Scientist: How does an antibody grip a surface that mixes exposed charges with a small greasy patch? That is the problem at this site on ADP-ribosyl-(dinitrogen reductase) hydrolase from Enterobacterales.

The target sequence is: MTIVISKEIEEKLRTKHQVTNKEVYECLANCKGNLLIDNREQHRTNPPTNWIIAETNRRRELKVCFMIIDGDIHIKSAFEPNEKEQKIYAQHGKKTT

The starting antibody Fv is: VH: EVKLLESGPGLVQPSQTLSLTCTVSGFSLTSYGVSWVRQPPGKGLEWIAAIWYDGDTYYNSALKSRLSINRDTSKSQVFLKMNSLQTEDTAIYFCTREDLYDTLDYWGPGTMVTVSS VL: DIQMTQSPPSLSASLGDKVTITCQASQDIFAVLAWYQQKPGKAPRQLIRYASSLLLGTPSRFSGSGSGRDFSFSISNVASEDIASYYCLQDWSGYTFGAGTKLEIK

Computed backbone of the complex, before any changes:
Amino acid sequence: MTIVISKEIEEKLRTKHQVTNKEVYECLANCKGNLLIDNREQHRTNPPTNWIIAETNRRRELKVCFMIIDGDIHIKSAFEPNEKEQKIYAQHGKKTT
Amino acid sequence: EVKLLESGPGLVQPSQTLSLTCTVSGFSLTSYGVSWVRQPPGKGLEWIAAIWYDGDTYYNSALKSRLSINRDTSKSQVFLKMNSLQTEDTAIYFCTREDLYDTLDYWGPGTMVTVSS
Amino acid sequence: DIQMTQSPPSLSASLGDKVTITCQASQDIFAVLAWYQQKPGKAPRQLIRYASSLLLGTPSRFSGSGSGRDFSFSISNVASEDIASYYCLQDWSGYTFGAGTKLEIK
């Protein structure tokens, strides 16, 4: 499983969200919860867009959005989640023991 | 303009303590980290230590027991101390800026340290 | 600690050749790897970040690829100004340089 961050996405993360590729890798490595799928009709994609909320190694909380294509994780965005997204992930994304 | 400049003693004897200073300009030490990297004559690069923008310190595990890195943000200076010098510590010592996006993006010209009797 | 195994230790190339240098990490470092050029008597200069992203001012004949543990760096159309030593650097966990590759032009 390879994590793919295109040059276009890297630039978007840096300039729009002040997020580094390393922070995205850290979130994916630190993730303890389940993937959630964006099922909203206006934003539905094929393949579906998945997202997580996780912390970087320096405790910055990020929402990471990605697609799984041929077994690889293709990053689409990453940014600090809003309060509603944090609540949704807390309710639906956590793994059961 | 971003600049870094190393200063140190040049020649030191075995068992002594090395003290190096990196003086920076064109950026704040509260916004960027600084690393020290050394290079023995004719050999490759070896990372030694870093102090990050928030003051956290990191050390090469093989050298950690002999190293101390500190800074004075008001003077734009970073200090490296290395105890118990040996002849294999002879090297050019560089300081370099750590940027969140580009690791070790600006480098000083380096200062030669010779450890000899 | 993460070790970086860089190959080869030296290369001899003709002008216009393509050369390739490799680095292998002792563990998964994702793509958190940079490439540096050091010309004789000078401080190193970063060419590539995140395995494949060229820094501003890096000529397009330089390229990098890889993720996980295996990484490549290539110079197409080698020029005389490319005489240098080249190093990979991982900074996923700590900082580890490869041993370096010296490029000579015959």

Colleague: It has to complement both without stranding a charge away from water. All structures and outcomes here are computed by comparing predicted complexes, not measured. Numbering runs sequentially along each chain.

Scientist: Take light-chain F30P with A31P, in CDR-L1. F30 rests against target I3, Y25 and A29, and A31 against Y25. Is predicted binding more or less avid?

Colleague: Less avid, it seems. The mutant cannot be placed reliably. Losing the ring or constraining the loop with prolines could be responsible.

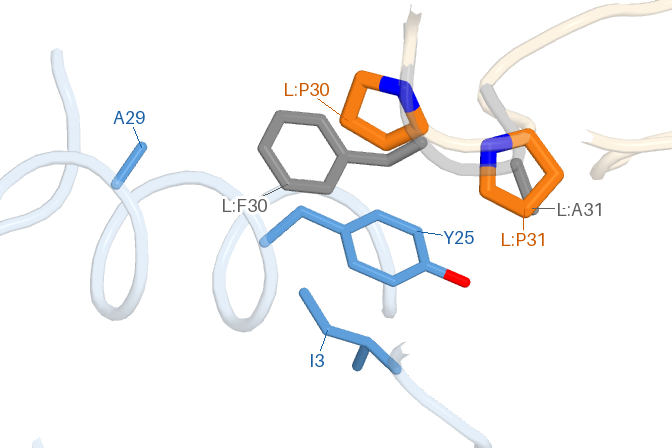
Light-chain F30P and A31P near target I3, Y25 and A29, with old side chains gray, new ones orange and target residues blue. Here and below, any dashes link polar atoms that lie close in one sampled model; the text follows the consensus of the predictions, so the two can differ.

Scientist: Heavy-chain Y53 grazes target R58, and light-chain S53 hydrogen-bonds to target E10. What is predicted for heavy-chain Y53D with light-chain S53E?

Colleague: Decline, and a large one, with no dependable pose. Glutamate might repel E10, but either edit could be responsible.

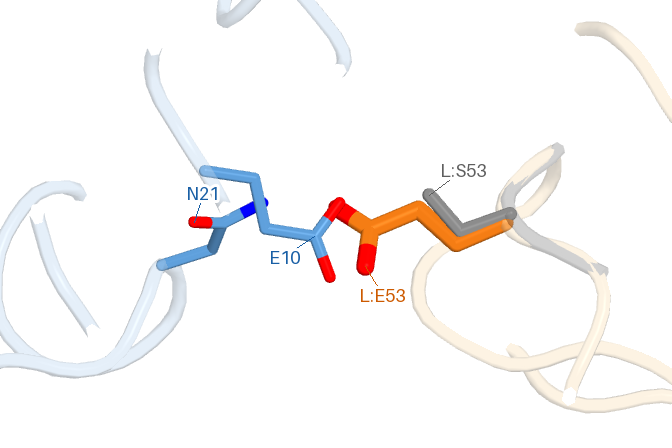
Light-chain S53E near target E10 and N21, laid onto the earlier design's pose.

Scientist: Heavy-chain Y101, in CDR-H3, lies against target R14 and T20. How does Y101F, with light-chain A31S beside target Y25, compare with the best design so far?

Colleague: It probably underperforms, and its placement is uncertain. One edit removes a hydroxyl and the other adds one at a packing contact; their effects are inseparable here.

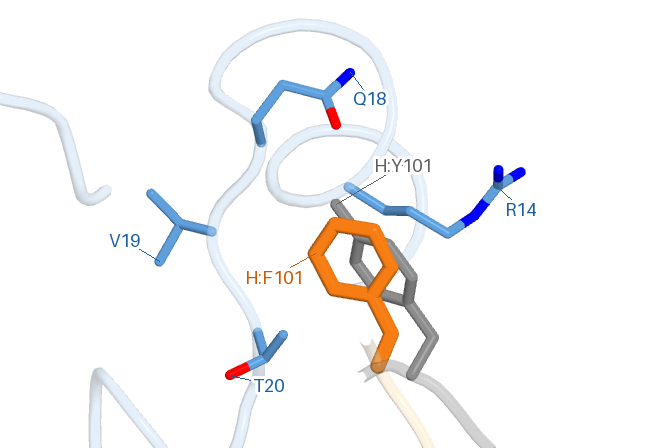
Heavy-chain Y101F near target R14, Q18, V19 and T20.

Scientist: Heavy-chain D102, also in CDR-H3, has no steady target contact. Does D102E send predicted binding up, down or flat?

Colleague: Up, so it is carried forward. E102 has no steady contact either, but light-chain W92 gains packing and a backbone hydrogen bond with target K22. The longer acid may help indirectly, by settling the loops around that lysine.

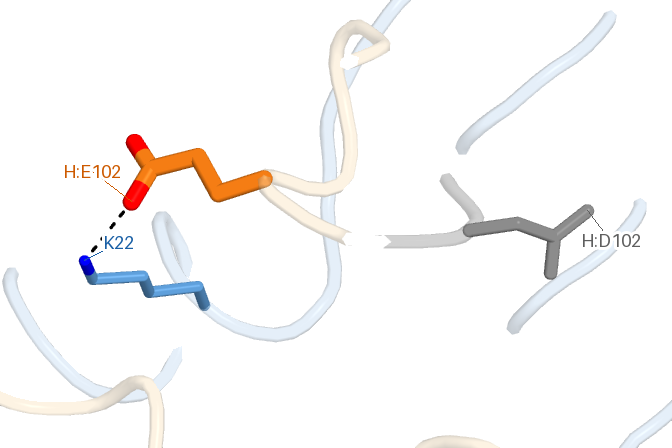
Heavy-chain D102E near target K22, with the old binder laid onto the new pose.

Scientist: In CDR-L2, light-chain S53 bonds to target E10 and L54 brushes target K7. Is S53D with L54F expected to bind more or less avidly?

Colleague: Apparently neither, so the best design so far stands. D53 puts a like charge near E10, and F54 makes no lasting contact. The serine's bond may matter little, unless the edits offset each other.

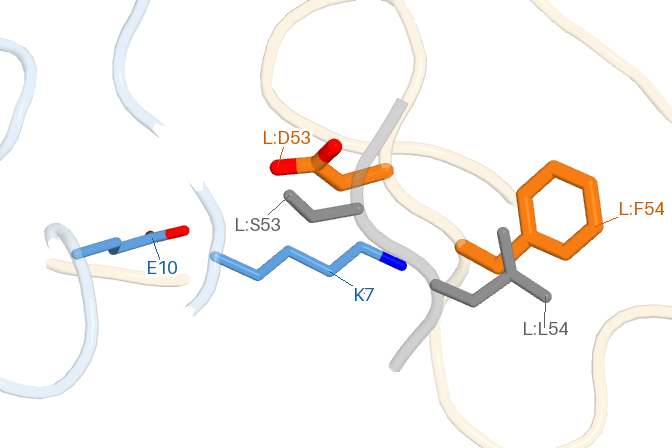
Light-chain S53D and L54F near target K7 and E10.

Scientist: Heavy-chain D54, in CDR-H2, forms a salt bridge with target R58, while heavy-chain E102 lacks a steady partner. What is the predicted consequence of D54E with E102P?

Colleague: A steep decline, leaving no trustworthy pose. The longer acid could fit R58 poorly, or proline could distort CDR-H3.

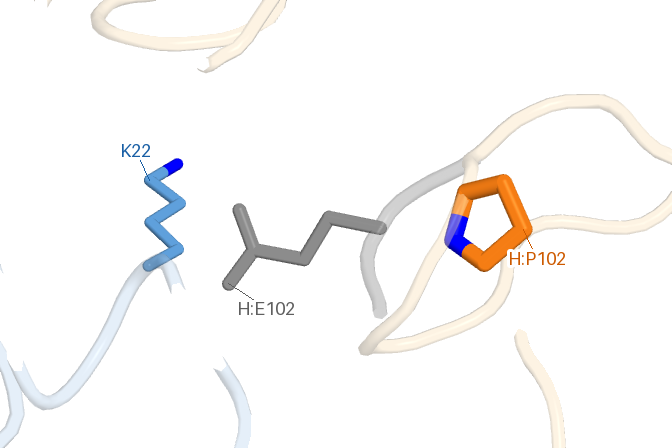
Heavy-chain E102P near target K22, laid onto the earlier design's pose.

Scientist: Light-chain Y50, in CDR-L2, sits against target N21 and hydrogen-bonds to the backbone of K22. How does Y50Q compare?

Colleague: It probably falls short of the best design so far. Q50 still meets N21 but loses the backbone bond. A rigid ring likely positions its polar group better than a flexible glutamine can.

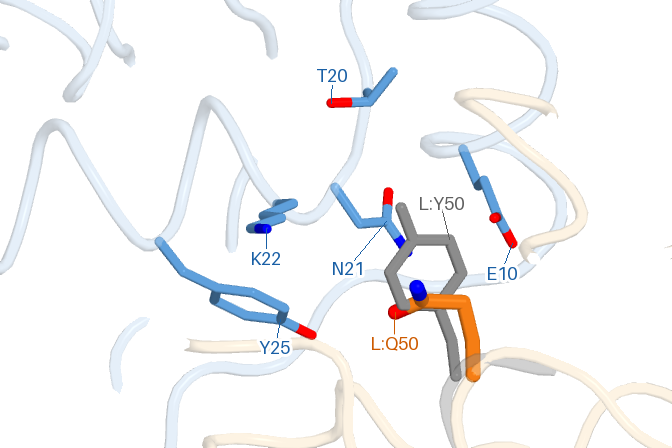
Light-chain Y50Q near target E10, T20, N21, K22 and Y25.

Scientist: Heavy-chain D56 forms a salt bridge with target R58, and heavy-chain L100 skims target T20. Up, down or flat for D56V with L100K?

Colleague: Up, in the prediction, and both edits stay. V56 only grazes R58, while K100 lies against T20 and hydrogen-bonds to the backbone of target Q18, despite the like charge of nearby R60. Lysine's reach may help, and other residues may satisfy R58, but neither edit is isolated.

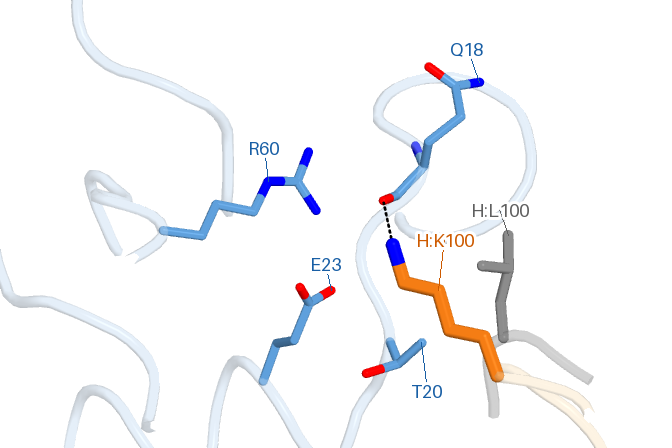
Heavy-chain L100K near target Q18, T20, E23 and R60.

Scientist: Back to heavy-chain Y101, against target R14 and T20. Does Y101E make modelled binding stronger or weaker?

Colleague: Much weaker. E101 keeps T20 but loses R14. Heavy-chain K100 leaves T20, and the salt bridge that target K22 by now makes with light-chain D91 gives way to one with heavy-chain E102. The ring seems to brace this region in a way an acid cannot.

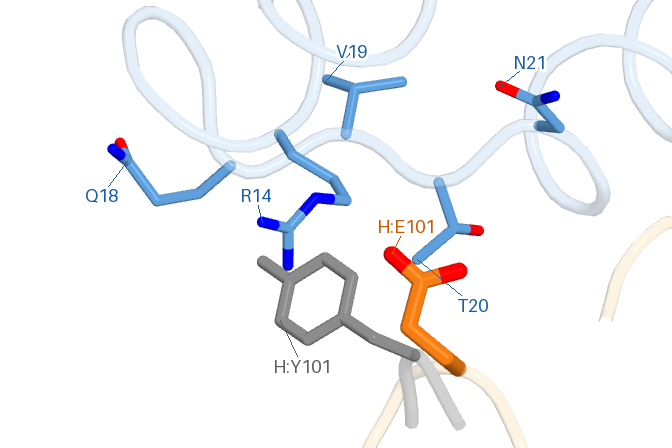
Heavy-chain Y101E near target R14, Q18, V19, T20 and N21.

Scientist: Heavy-chain Y53 only brushes target R58. What predicted effect does Y53Q have?

Colleague: None to speak of, and it is not kept. Q53 has no steady contact, suggesting that the ring contributes little.

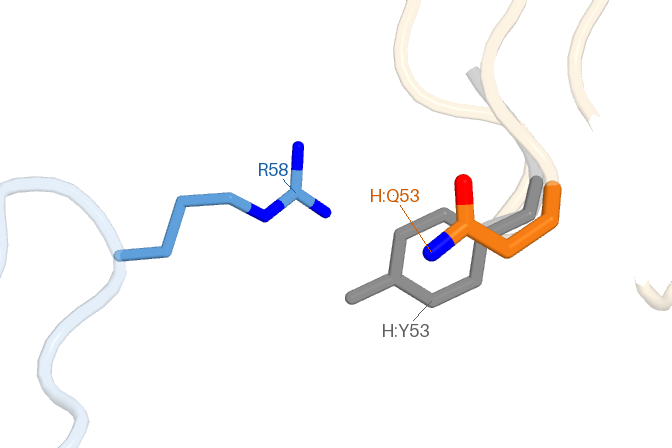
Heavy-chain Y53Q near target R58.

Scientist: Heavy-chain Y58 hydrogen-bonds to target R58. How does Y58Q measure up against the best design so far?

Colleague: It probably does worse. Q58 loses that contact, and light-chain Y50 loses its bond to the backbone of target K22. Glutamine may be too short, letting the whole binder shift.

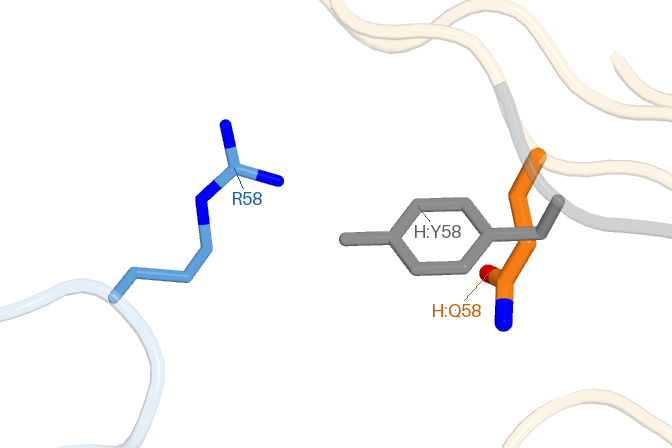
Heavy-chain Y58Q near target R58.

Scientist: Heavy-chain D54 pairs with target R58, which heavy-chain V56 just grazes. Which way does predicted binding go with D54W and V56D?

Colleague: Far down, with no reliable placement. Position 56 merely regains its original aspartate, so suspicion falls on trading the acid at 54 for a bulky ring, though that is an inference.

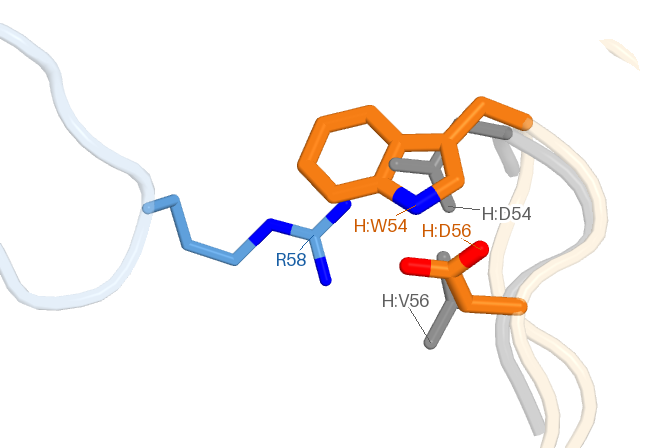
Heavy-chain D54W and V56D near target R58, laid onto the earlier design's pose.

Scientist: Light-chain F30 covers target I3, Y25 and A29, and light-chain Y50 meets N21 and K22, bonding to the latter's backbone. Is F30L with Y50T predicted to bind more or less avidly?

Colleague: Far less avidly, and the pose is unresolved. Both rings give way to smaller side chains, which may leave gaps, but the loss cannot be apportioned.

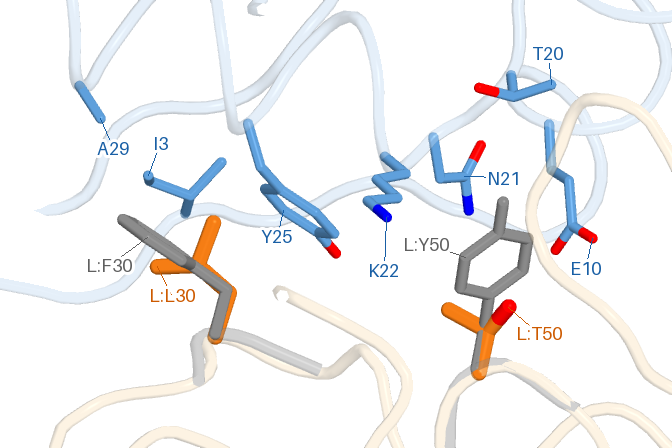
Light-chain Y50T and F30L near target I3, E10, T20, N21, K22, Y25 and A29, laid onto the earlier design's pose.

Scientist: And the predicted consequence of light-chain Y50I alone, replacing that same ring against target N21 and K22?

Colleague: A sharp decline, with no convincing pose. Isoleucine is hydrophobic but offers neither a flat face nor a hydroxyl. Together with Y50Q, this suggests that the site favors tyrosine's combination of the two.

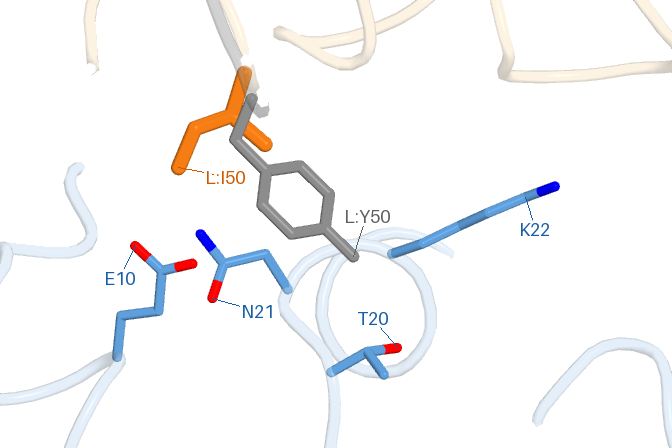
Light-chain Y50I near target E10, T20, N21 and K22.

Scientist: In CDR-L3, light-chain D91 holds target K22 through a salt bridge and a backbone hydrogen bond, while S93 has no steady contact. How does D91L with S93K compare?

Colleague: It probably outperforms the best design so far, and both edits are kept. L91 loses the salt bridge but retains the backbone bond, and K93 just reaches target N57. These contacts do not explain the gain. Perhaps the aspartate costs more to strip of water than its bridge repays, but either edit could be helping.

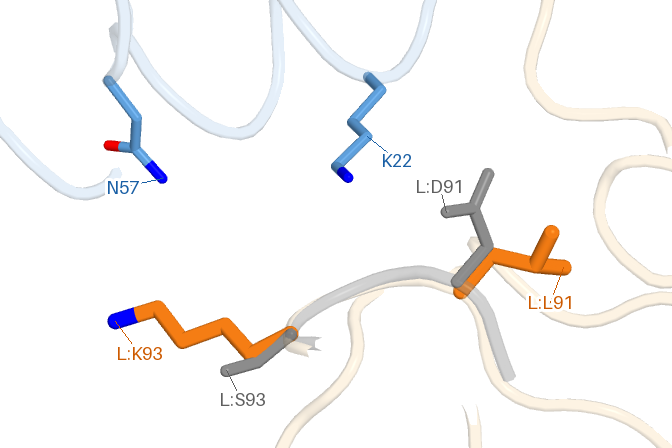
Light-chain D91L and S93K near target K22 and N57.

Scientist: Now heavy-chain D54E alone, where the aspartate pairs with target R58. Up, down or flat?

Colleague: Down, by the prediction. E54 keeps the salt bridge, so the contacts do not show why; the extra methylene may worsen its geometry. The steeper fall with E102P hints that proline adds its own cost, although the surrounding design differs.

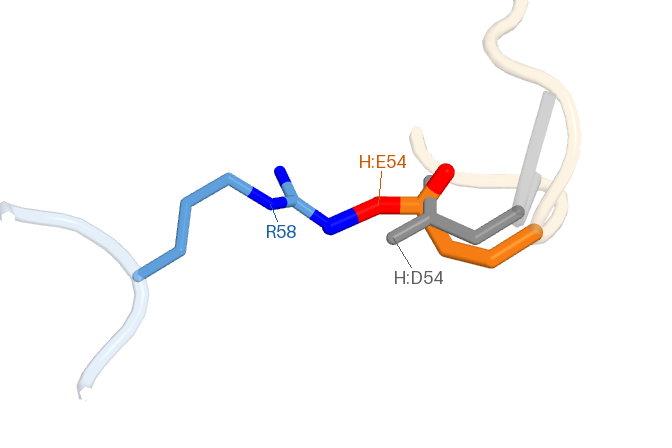
Heavy-chain D54E near target R58.

Scientist: Which design comes out best overall?

Colleague: The one carrying heavy-chain D56V, L100K and D102E with light-chain D91L and S93K. It is predicted to bind far better than the start, with moderate confidence in its interface.

Its sequence is: VH: EVKLLESGPGLVQPSQTLSLTCTVSGFSLTSYGVSWVRQPPGKGLEWIAAIWYDGVTYYNSALKSRLSINRDTSKSQVFLKMNSLQTEDTAIYFCTREDKYETLDYWGPGTMVTVSS VL: DIQMTQSPPSLSASLGDKVTITCQASQDIFAVLAWYQQKPGKAPRQLIRYASSLLLGTPSRFSGSGSGRDFSFSISNVASEDIASYYCLQLWKGYTFGAGTKLEIK

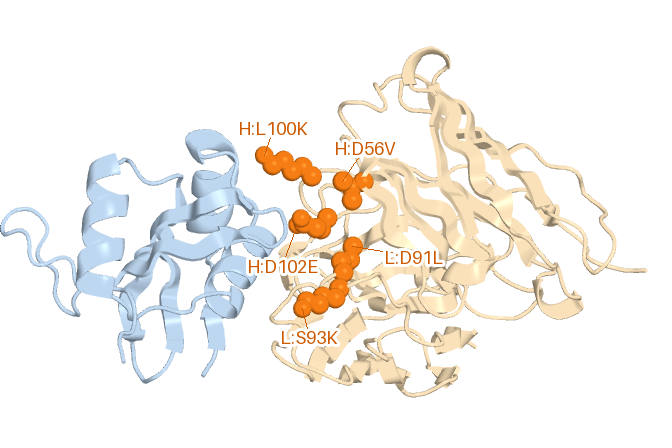
The whole final complex, with the target pale blue, the binder pale orange and side chains that differ from the start as orange spheres.

Scientist: So what does this target want from a binder?

Colleague: The predictions favor aromatic packing edged with well-placed polar groups. Light-chain F30, A31, V32 and W92 cover the patch around target Y25, though none is edited alone. Light-chain Y50 supplies a ring against N21 and a bond to the backbone of K22, and heavy-chain Y101 a ring against R14 and T20. Target R58 favors the short acid of heavy-chain D54 and the long reach of Y58, with W52 alongside. Light-chain R49 pairs with target E10, but goes untested.

Glutamate is preferred to aspartate at heavy-chain 102, where it finally rests against target K22. Heavy-chain V56 with K100, and light-chain L91 with K93, are supported only as pairs. Avoid replacing the tyrosines at light-chain 50 or heavy-chain 58 and 101, lengthening the acid at heavy-chain 54 and, more tentatively, putting proline into these loops. Nor should every salt bridge be guarded: predicted binding can improve when one is given up, and worsen while one is kept.